Side-chain replacements in a minibinder for a ribonuclease P protein

The target was the ribonuclease P protein component of a Myxococcales bacterium: MTETFPKAHRLRFRRQFLRVQRRGRRFDGQHMFLFVARDRAKGRRFGFTVSKKVGKAVTRNQVRRRLREVVRMHRSLFPMGFHYVIVARPKAAKTTFQLLKQDLLQIAQRVSS

The starting design was a 79-residue minibinder: DLLDELDIDVDFEGDDPLSDEEFLEMLREILSDPEMRKEFRELLKENGIDVDDLDDAQFVAYLALGVMEFLSDEAAARQ

Co-folded model of the target and the binder:
Amino acid sequence: MTETFPKAHRLRFRRQFLRVQRRGRRFDGQHMFLFVARDRAKGRRFGFTVSKKVGKAVTRNQVRRRLREVVRMHRSLFPMGFHYVIVARPKAAKTTFQLLKQDLLQIAQRVSS
Amino acid sequence: DLLDELDIDVDFEGDDPLSDEEFLEMLREILSDPEMRKEFRELLKENGIDVDDLDDAQFVAYLALGVMEFLSDEAAARQ
């Protein structure tokens, strides 16, 4: 692997990581957490994480695809100017798509308030 | 390896100056280095986040946000 993280970048990343901590917010749902930080570029970016606690690989892929689908279908409901990371909780494996969607979208409405 | 315990994905818009591959490469480099993982967990603690209660997926969420901001700043600097 080529070096993608030279020393000068590591120090700058450290500063930006600290800013994310100070300015970021966590919203707790029944099936996921939503981590939010302000985007300096004024856009929207989405990340998804699903741990092995959620289940086997097939199950984790299903949960990830469902969360990604909610975002794709309802992207306009997530305020501009933020980066988002959605963290699946184990309950996400044992719920319906509609309940997962309702949970995430209720959280998204709180981001602008 | 923490990346073996988590499925991580992103959904960047097609005109986004950041690529999915560039993001995942940087995040993977941080997560594969135990010293960097320790450093960034300690930074969360210094800022009052109780890292003993954070599971790995939540820790990775903080890192992912940091990587998004870092790469966003690099893209802006090239303009």

The site had two main parts. A binder strand paired with the target's edge from F46 to K52, beside the basic residues R60, R64, R68 and R75. The binder's helices covered a hydrophobic surface that included the target's F5, F13, F17, F35 and V85.

All structures and binding outcomes here were computed, and however reasonable they look, none was measured. Each variant was made from and compared with the parent, the best design up to that point. Replacements were always in the binder, and the partners named for them belong to the target.

We begin with Y62→R, which came out ahead in the prediction. In the binder's third helix, tyrosine had packed against the target's F17, Q21 and F35. Arginine gave up F17 but kept the others and added hydrogen bonds to Q21, which may have outweighed the nearby positive charge of the target's R26. The binder's strand also slid by two residues, pairing its D7 with K52 instead of V50, so the gain may not have been purely local. R62 was carried forward.

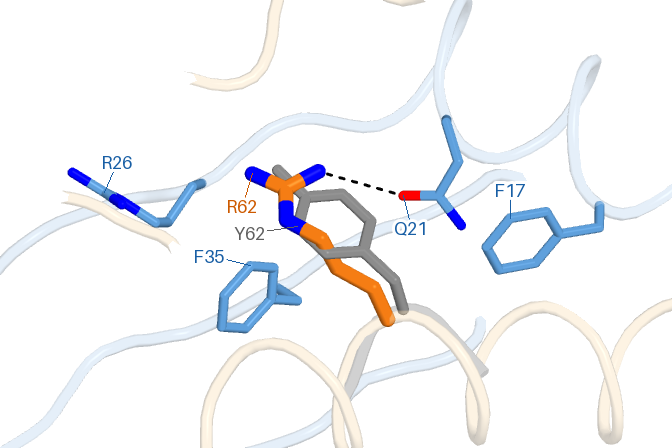
Y62→R beside the target's F17, Q21, R26 and F35, with the old side chain gray, the new one orange and target residues blue. These views use one predicted model apiece and draw its polar contacts as dashes; a bond that most other predictions lack is treated as absent in the text.

F70→H, farther along that helix, came out behind in the prediction. Phenylalanine had rested on the target's H9, R12 and F13. Histidine kept F13 and hydrogen-bonded to Q16, but left H9 and R12. The binder's D7 also slipped back from K52 to V50, so the cost could have arisen in either place.

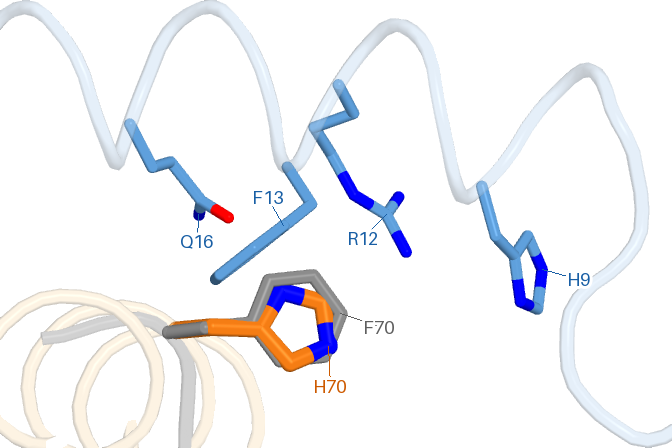
F70→H with the target's H9, R12, F13 and Q16.

With I8→V, the prediction stayed level and the parent was kept. Both side chains, on the binder's strand, packed against the target's S51, so isoleucine's extra methyl group apparently added little.

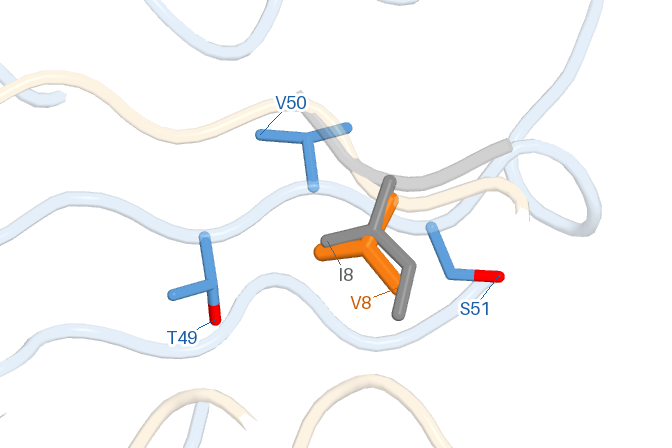
I8→V with the target's T49, V50 and S51.

The next variant combined D16→L, E25→Q, E39→Y and S72→G, and it fell behind in the prediction. In a binder loop, L16 traded a salt bridge to the target's R45 for simple packing. In the second helix, Y39 replaced salt bridges to R10 and R14 with a hydrogen bond to R14. G72 lost serine's hydrogen bond to H83, while position 25 had no lasting partner either way. Removing acids from beside arginines was a plausible cause, though no replacement was isolated.

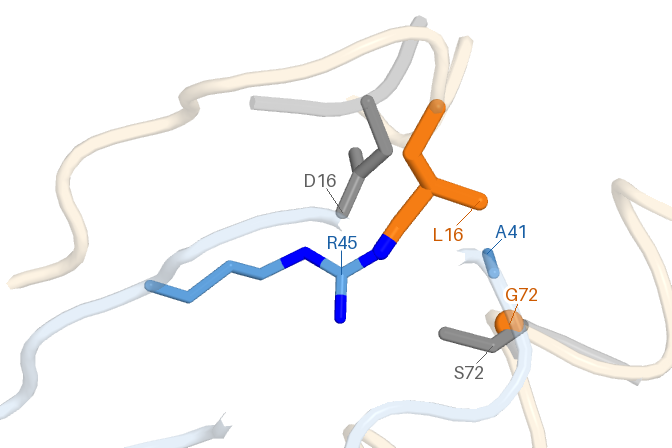
D16→L and S72→G near the target's A41 and R45, with the old binder laid onto the new pose.

Together, D9→P, D11→Y, F40→E and N47→S came out far behind, and the prediction gave no reliable bound structure. The parent's D9 and D11 had paired with the target's backbone and formed salt bridges to its arginines. F40 had lain against F13, R14 and F17, and N47 had hydrogen-bonded to R22. Proline lacks the amide hydrogen used in strand pairing, and glutamate suits an aromatic patch poorly, so either might have contributed.

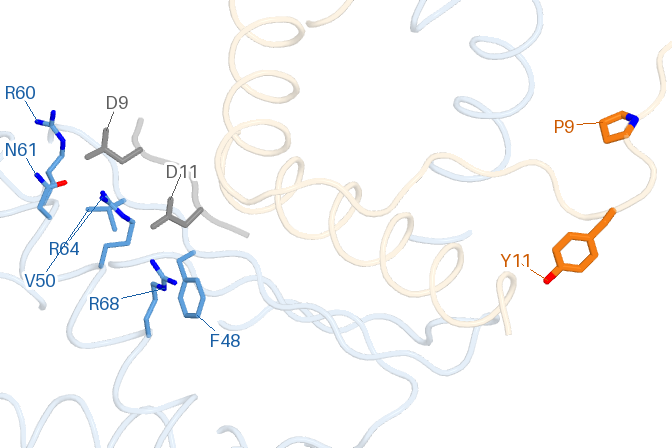
D9→P and D11→Y laid onto the parent's pose, near the target's F48, V50, R60, N61, R64 and R68.

E74→L made no real difference to the prediction and was not kept. Near the end of the binder's third helix, glutamate had formed a salt bridge with the target's R12, whereas leucine only grazed H9 and R12. That charge pair therefore seemed dispensable.

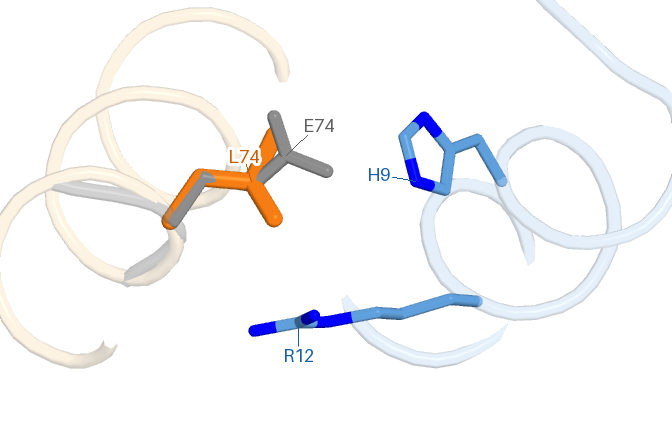
E74→L with the target's H9 and R12.

A variant carrying L6→V, I8→V, D11→I and E13→D came out ahead in the prediction. The binder's strand returned to its starting alignment, with D7 opposite the target's V50. V6 packed on T49, where leucine had lacked a stable partner, and V8 left S51 to brush F48 and T49. D11 had paired with F48 and made salt bridges to R64 and R68. I11 instead paired with F46 and nestled against F46, F48, R68 and V71. D13 kept the salt bridge to R75, but not glutamate's links to R68 and F46.

Valine and isoleucine favor strands, and I11 found a largely hydrophobic patch, either of which could have helped. Credit belonged to the set, however, and all four replacements joined R62 in the new parent.

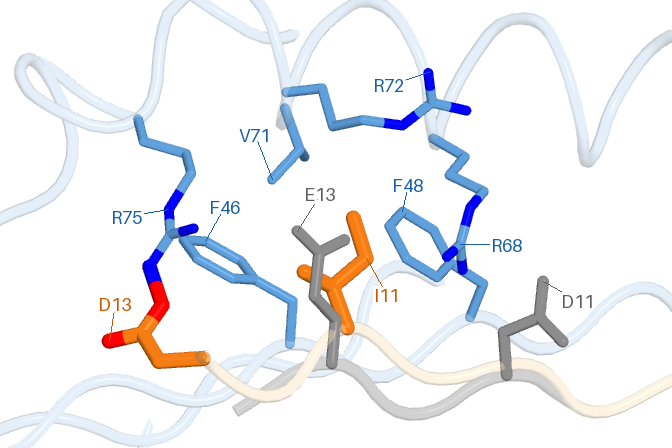
D11→I and E13→D near the target's F46, F48, R68, V71, R72 and R75, with the old binder laid onto the new pose.

On this parent, F70→H finished about even in the prediction and was not adopted. Histidine again exchanged the target's H9 and R12 for Q16 while keeping F13, but this time contacts elsewhere held. The earlier penalty may thus have depended on the rest of the binder more than on the local exchange.

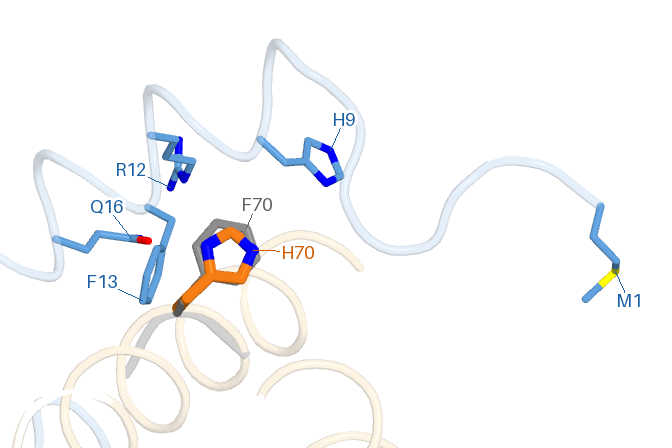
F70→H with the target's M1, H9, R12, F13 and Q16.

The prediction put the combination of E5→Q, V10→L, E22→F and V60→S far behind. Q5 preserved the backbone pairing with the target's K52, and position 22 made no consistent contact before or after. On the strand, L10 lost valine's backbone hydrogen bond to R68 and only skimmed F46 and G47. In the third helix, S60 gave up most of valine's packing on T49. The binder's I11 also lost V71, suggesting that the strand was less well seated, though the responsible replacement remained unknown.

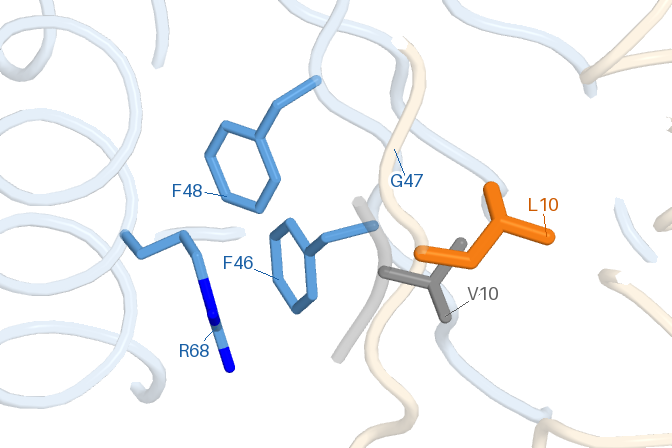
V10→L with the target's F46, G47, F48 and R68.

D13→E, I49→G, M68→N and F70→R together landed far behind in the prediction, without a trustworthy docked arrangement. The parent's D13 had bridged to the target's R75, and I49 had scarcely reached Q21. M68 had packed on R45 and H83, and F70 on H9, R12 and F13. Making both helix positions polar, with a positive charge near R12, might have mattered more than restoring a glutamate that earlier parents had carried.

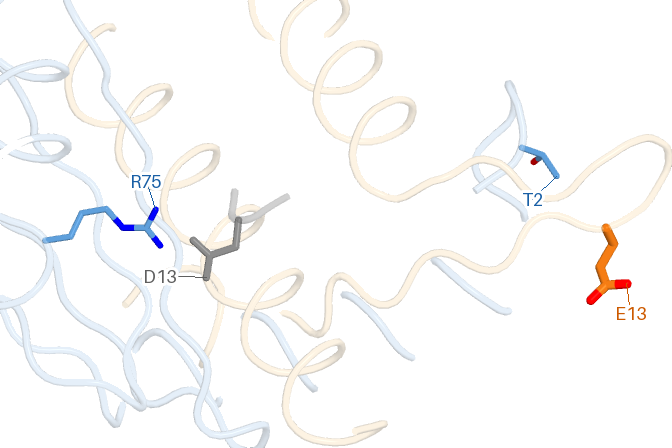
D13→E laid onto the parent's pose, near the target's T2 and R75.

L71→V came out behind in the prediction. Neither residue, in the binder's third helix, held a persistent contact with the target. Elsewhere, the binder's V10 lost its hydrogen bond to R68 and its D13 gained a salt bridge to R44. These contacts offered no clear explanation, although valine is generally less suited to helices than leucine.

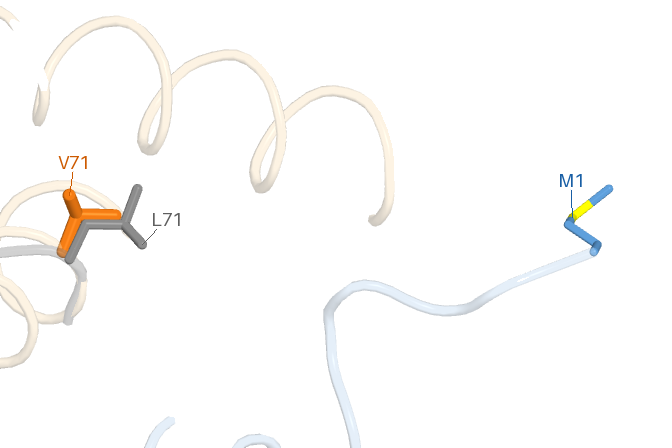
L71→V with the target's M1.

On its own, V10→E left the design far behind in the prediction. The backbone hydrogen bond to the target's R68 disappeared, and glutamate made only glancing contact with F46, G47 and R68. Its binder neighbors loosened too, D9 losing its packing on F48 and R64, and I11 its packing on V71. Since leucine had brought similar changes, this position may need valine's compact, branched shape.

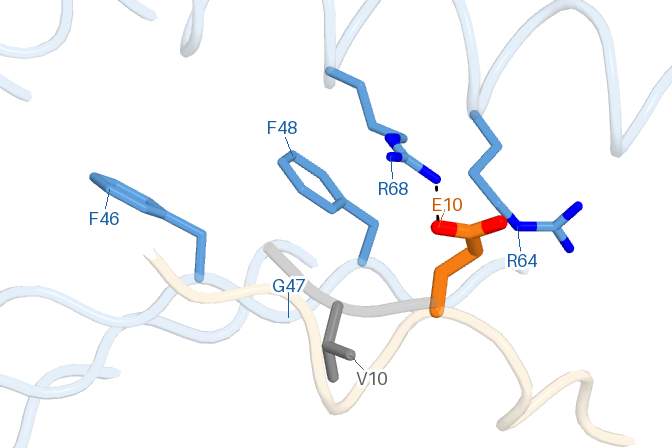
V10→E with the target's F46, G47, F48, R64 and R68.

A61→F also came out far behind in the prediction. From the third helix, alanine had packed against the target's F35 and V85. Phenylalanine kept both and reached V87, but the binder's V6, I11 and E29 lost their packing on T49, V71 and T4, respectively. The large ring probably crowded a snug spot and displaced the binder.

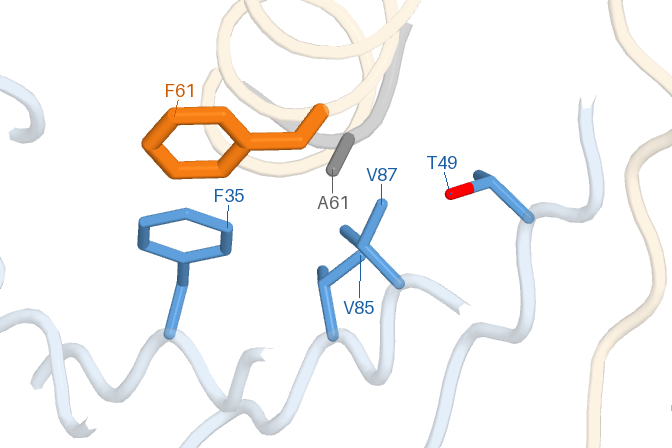
A61→F with the target's F35, T49, V85 and V87.

With E5→D, E29→D, E39→Q and L65→S, the prediction fell far behind and settled on no dependable complex. The parent's E5 had paired with the target's K52, E29 had hydrogen-bonded to the backbone of T4, and E39 had bridged to R14. L65, in the third helix, had packed among F35, A37, H83 and V85. A small polar serine would fill that space poorly, making it a likely but unproven contributor.

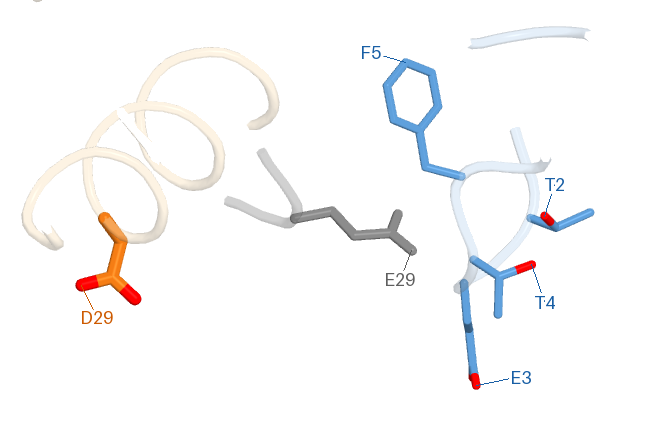
E29→D laid onto the parent's pose, near the target's T2, E3, T4 and F5.

The variant with D7→Q, R62→H, M68→N and F70→Y came out far behind in the prediction. Q7 stayed paired with the target's V50 but exchanged a salt bridge to R60 for a hydrogen bond to N61. H62 retained arginine's contacts with Q21 and F35. N68 kept H83 and hydrogen-bonded to D39 and R45, where methionine had packed on R45. Y70 stayed on R12 and F13 and hydrogen-bonded to H9. The new polar contacts may not have made up for the lost charge pair and nonpolar packing, but the causes could not be separated.

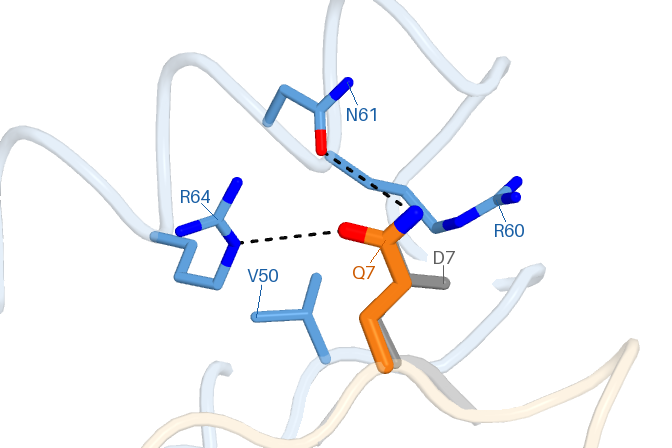
D7→Q with the target's V50, R60, N61 and R64.

V10→P, E25→K, A57→L and L65→D jointly ended far behind in the prediction, with no credible binding mode. The parent's V10 had hydrogen-bonded to the target's R68, and E25 had sat near the like-charged E3. A57 had fitted against T49 and S51, and L65 against F35, A37, H83 and V85. A proline in the strand, added bulk at 57 or a buried charge at 65 could each have disrupted the fit.

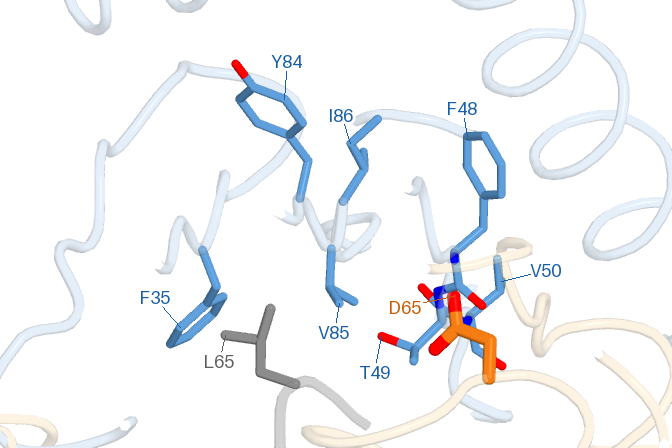
L65→D laid onto the parent's pose, near the target's F35, F48, T49, V50, Y84, V85 and I86.

The best design overall therefore carried L6→V, I8→V, D11→I, E13→D and Y62→R, and came out ahead of the start with a confidently predicted interface: DLLDEVDVDVIFDGDDPLSDEEFLEMLREILSDPEMRKEFRELLKENGIDVDDLDDAQFVARLALGVMEFLSDEAAARQ

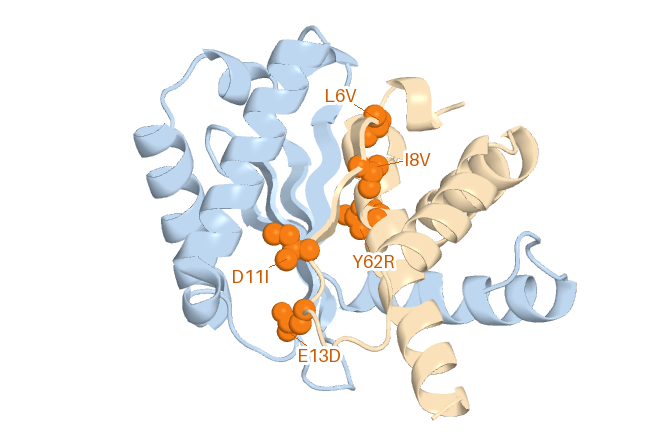
The final complex, with the target pale blue, the binder pale orange and side chains that differ from the start as orange spheres.

For this target, the predictions favored a binder strand paired along F46 to K52, with branched hydrophobic residues at binder positions 6, 8, 10 and 11. Valine at 10 had the most direct support, and isoleucine at 11 reached the target's F46, F48 and V71. The best design kept acids at 7, 9, 13, 16 and 39 facing target arginines, whereas the acid at 74 appeared optional.

In the binder's helices, the predictions favored a small alanine at 61, arginine at 62 beside the target's Q21, and leucine at 71. Hydrophobic F40, L65 and M68 looked worth preserving, though they were changed only in combinations, and position 70 tolerated histidine in one of two settings. The clearest things to avoid were glutamate at 10 and a bulky ring at 61, followed, less certainly, by proline in the strand and polar side chains over the target's hydrophobic surface.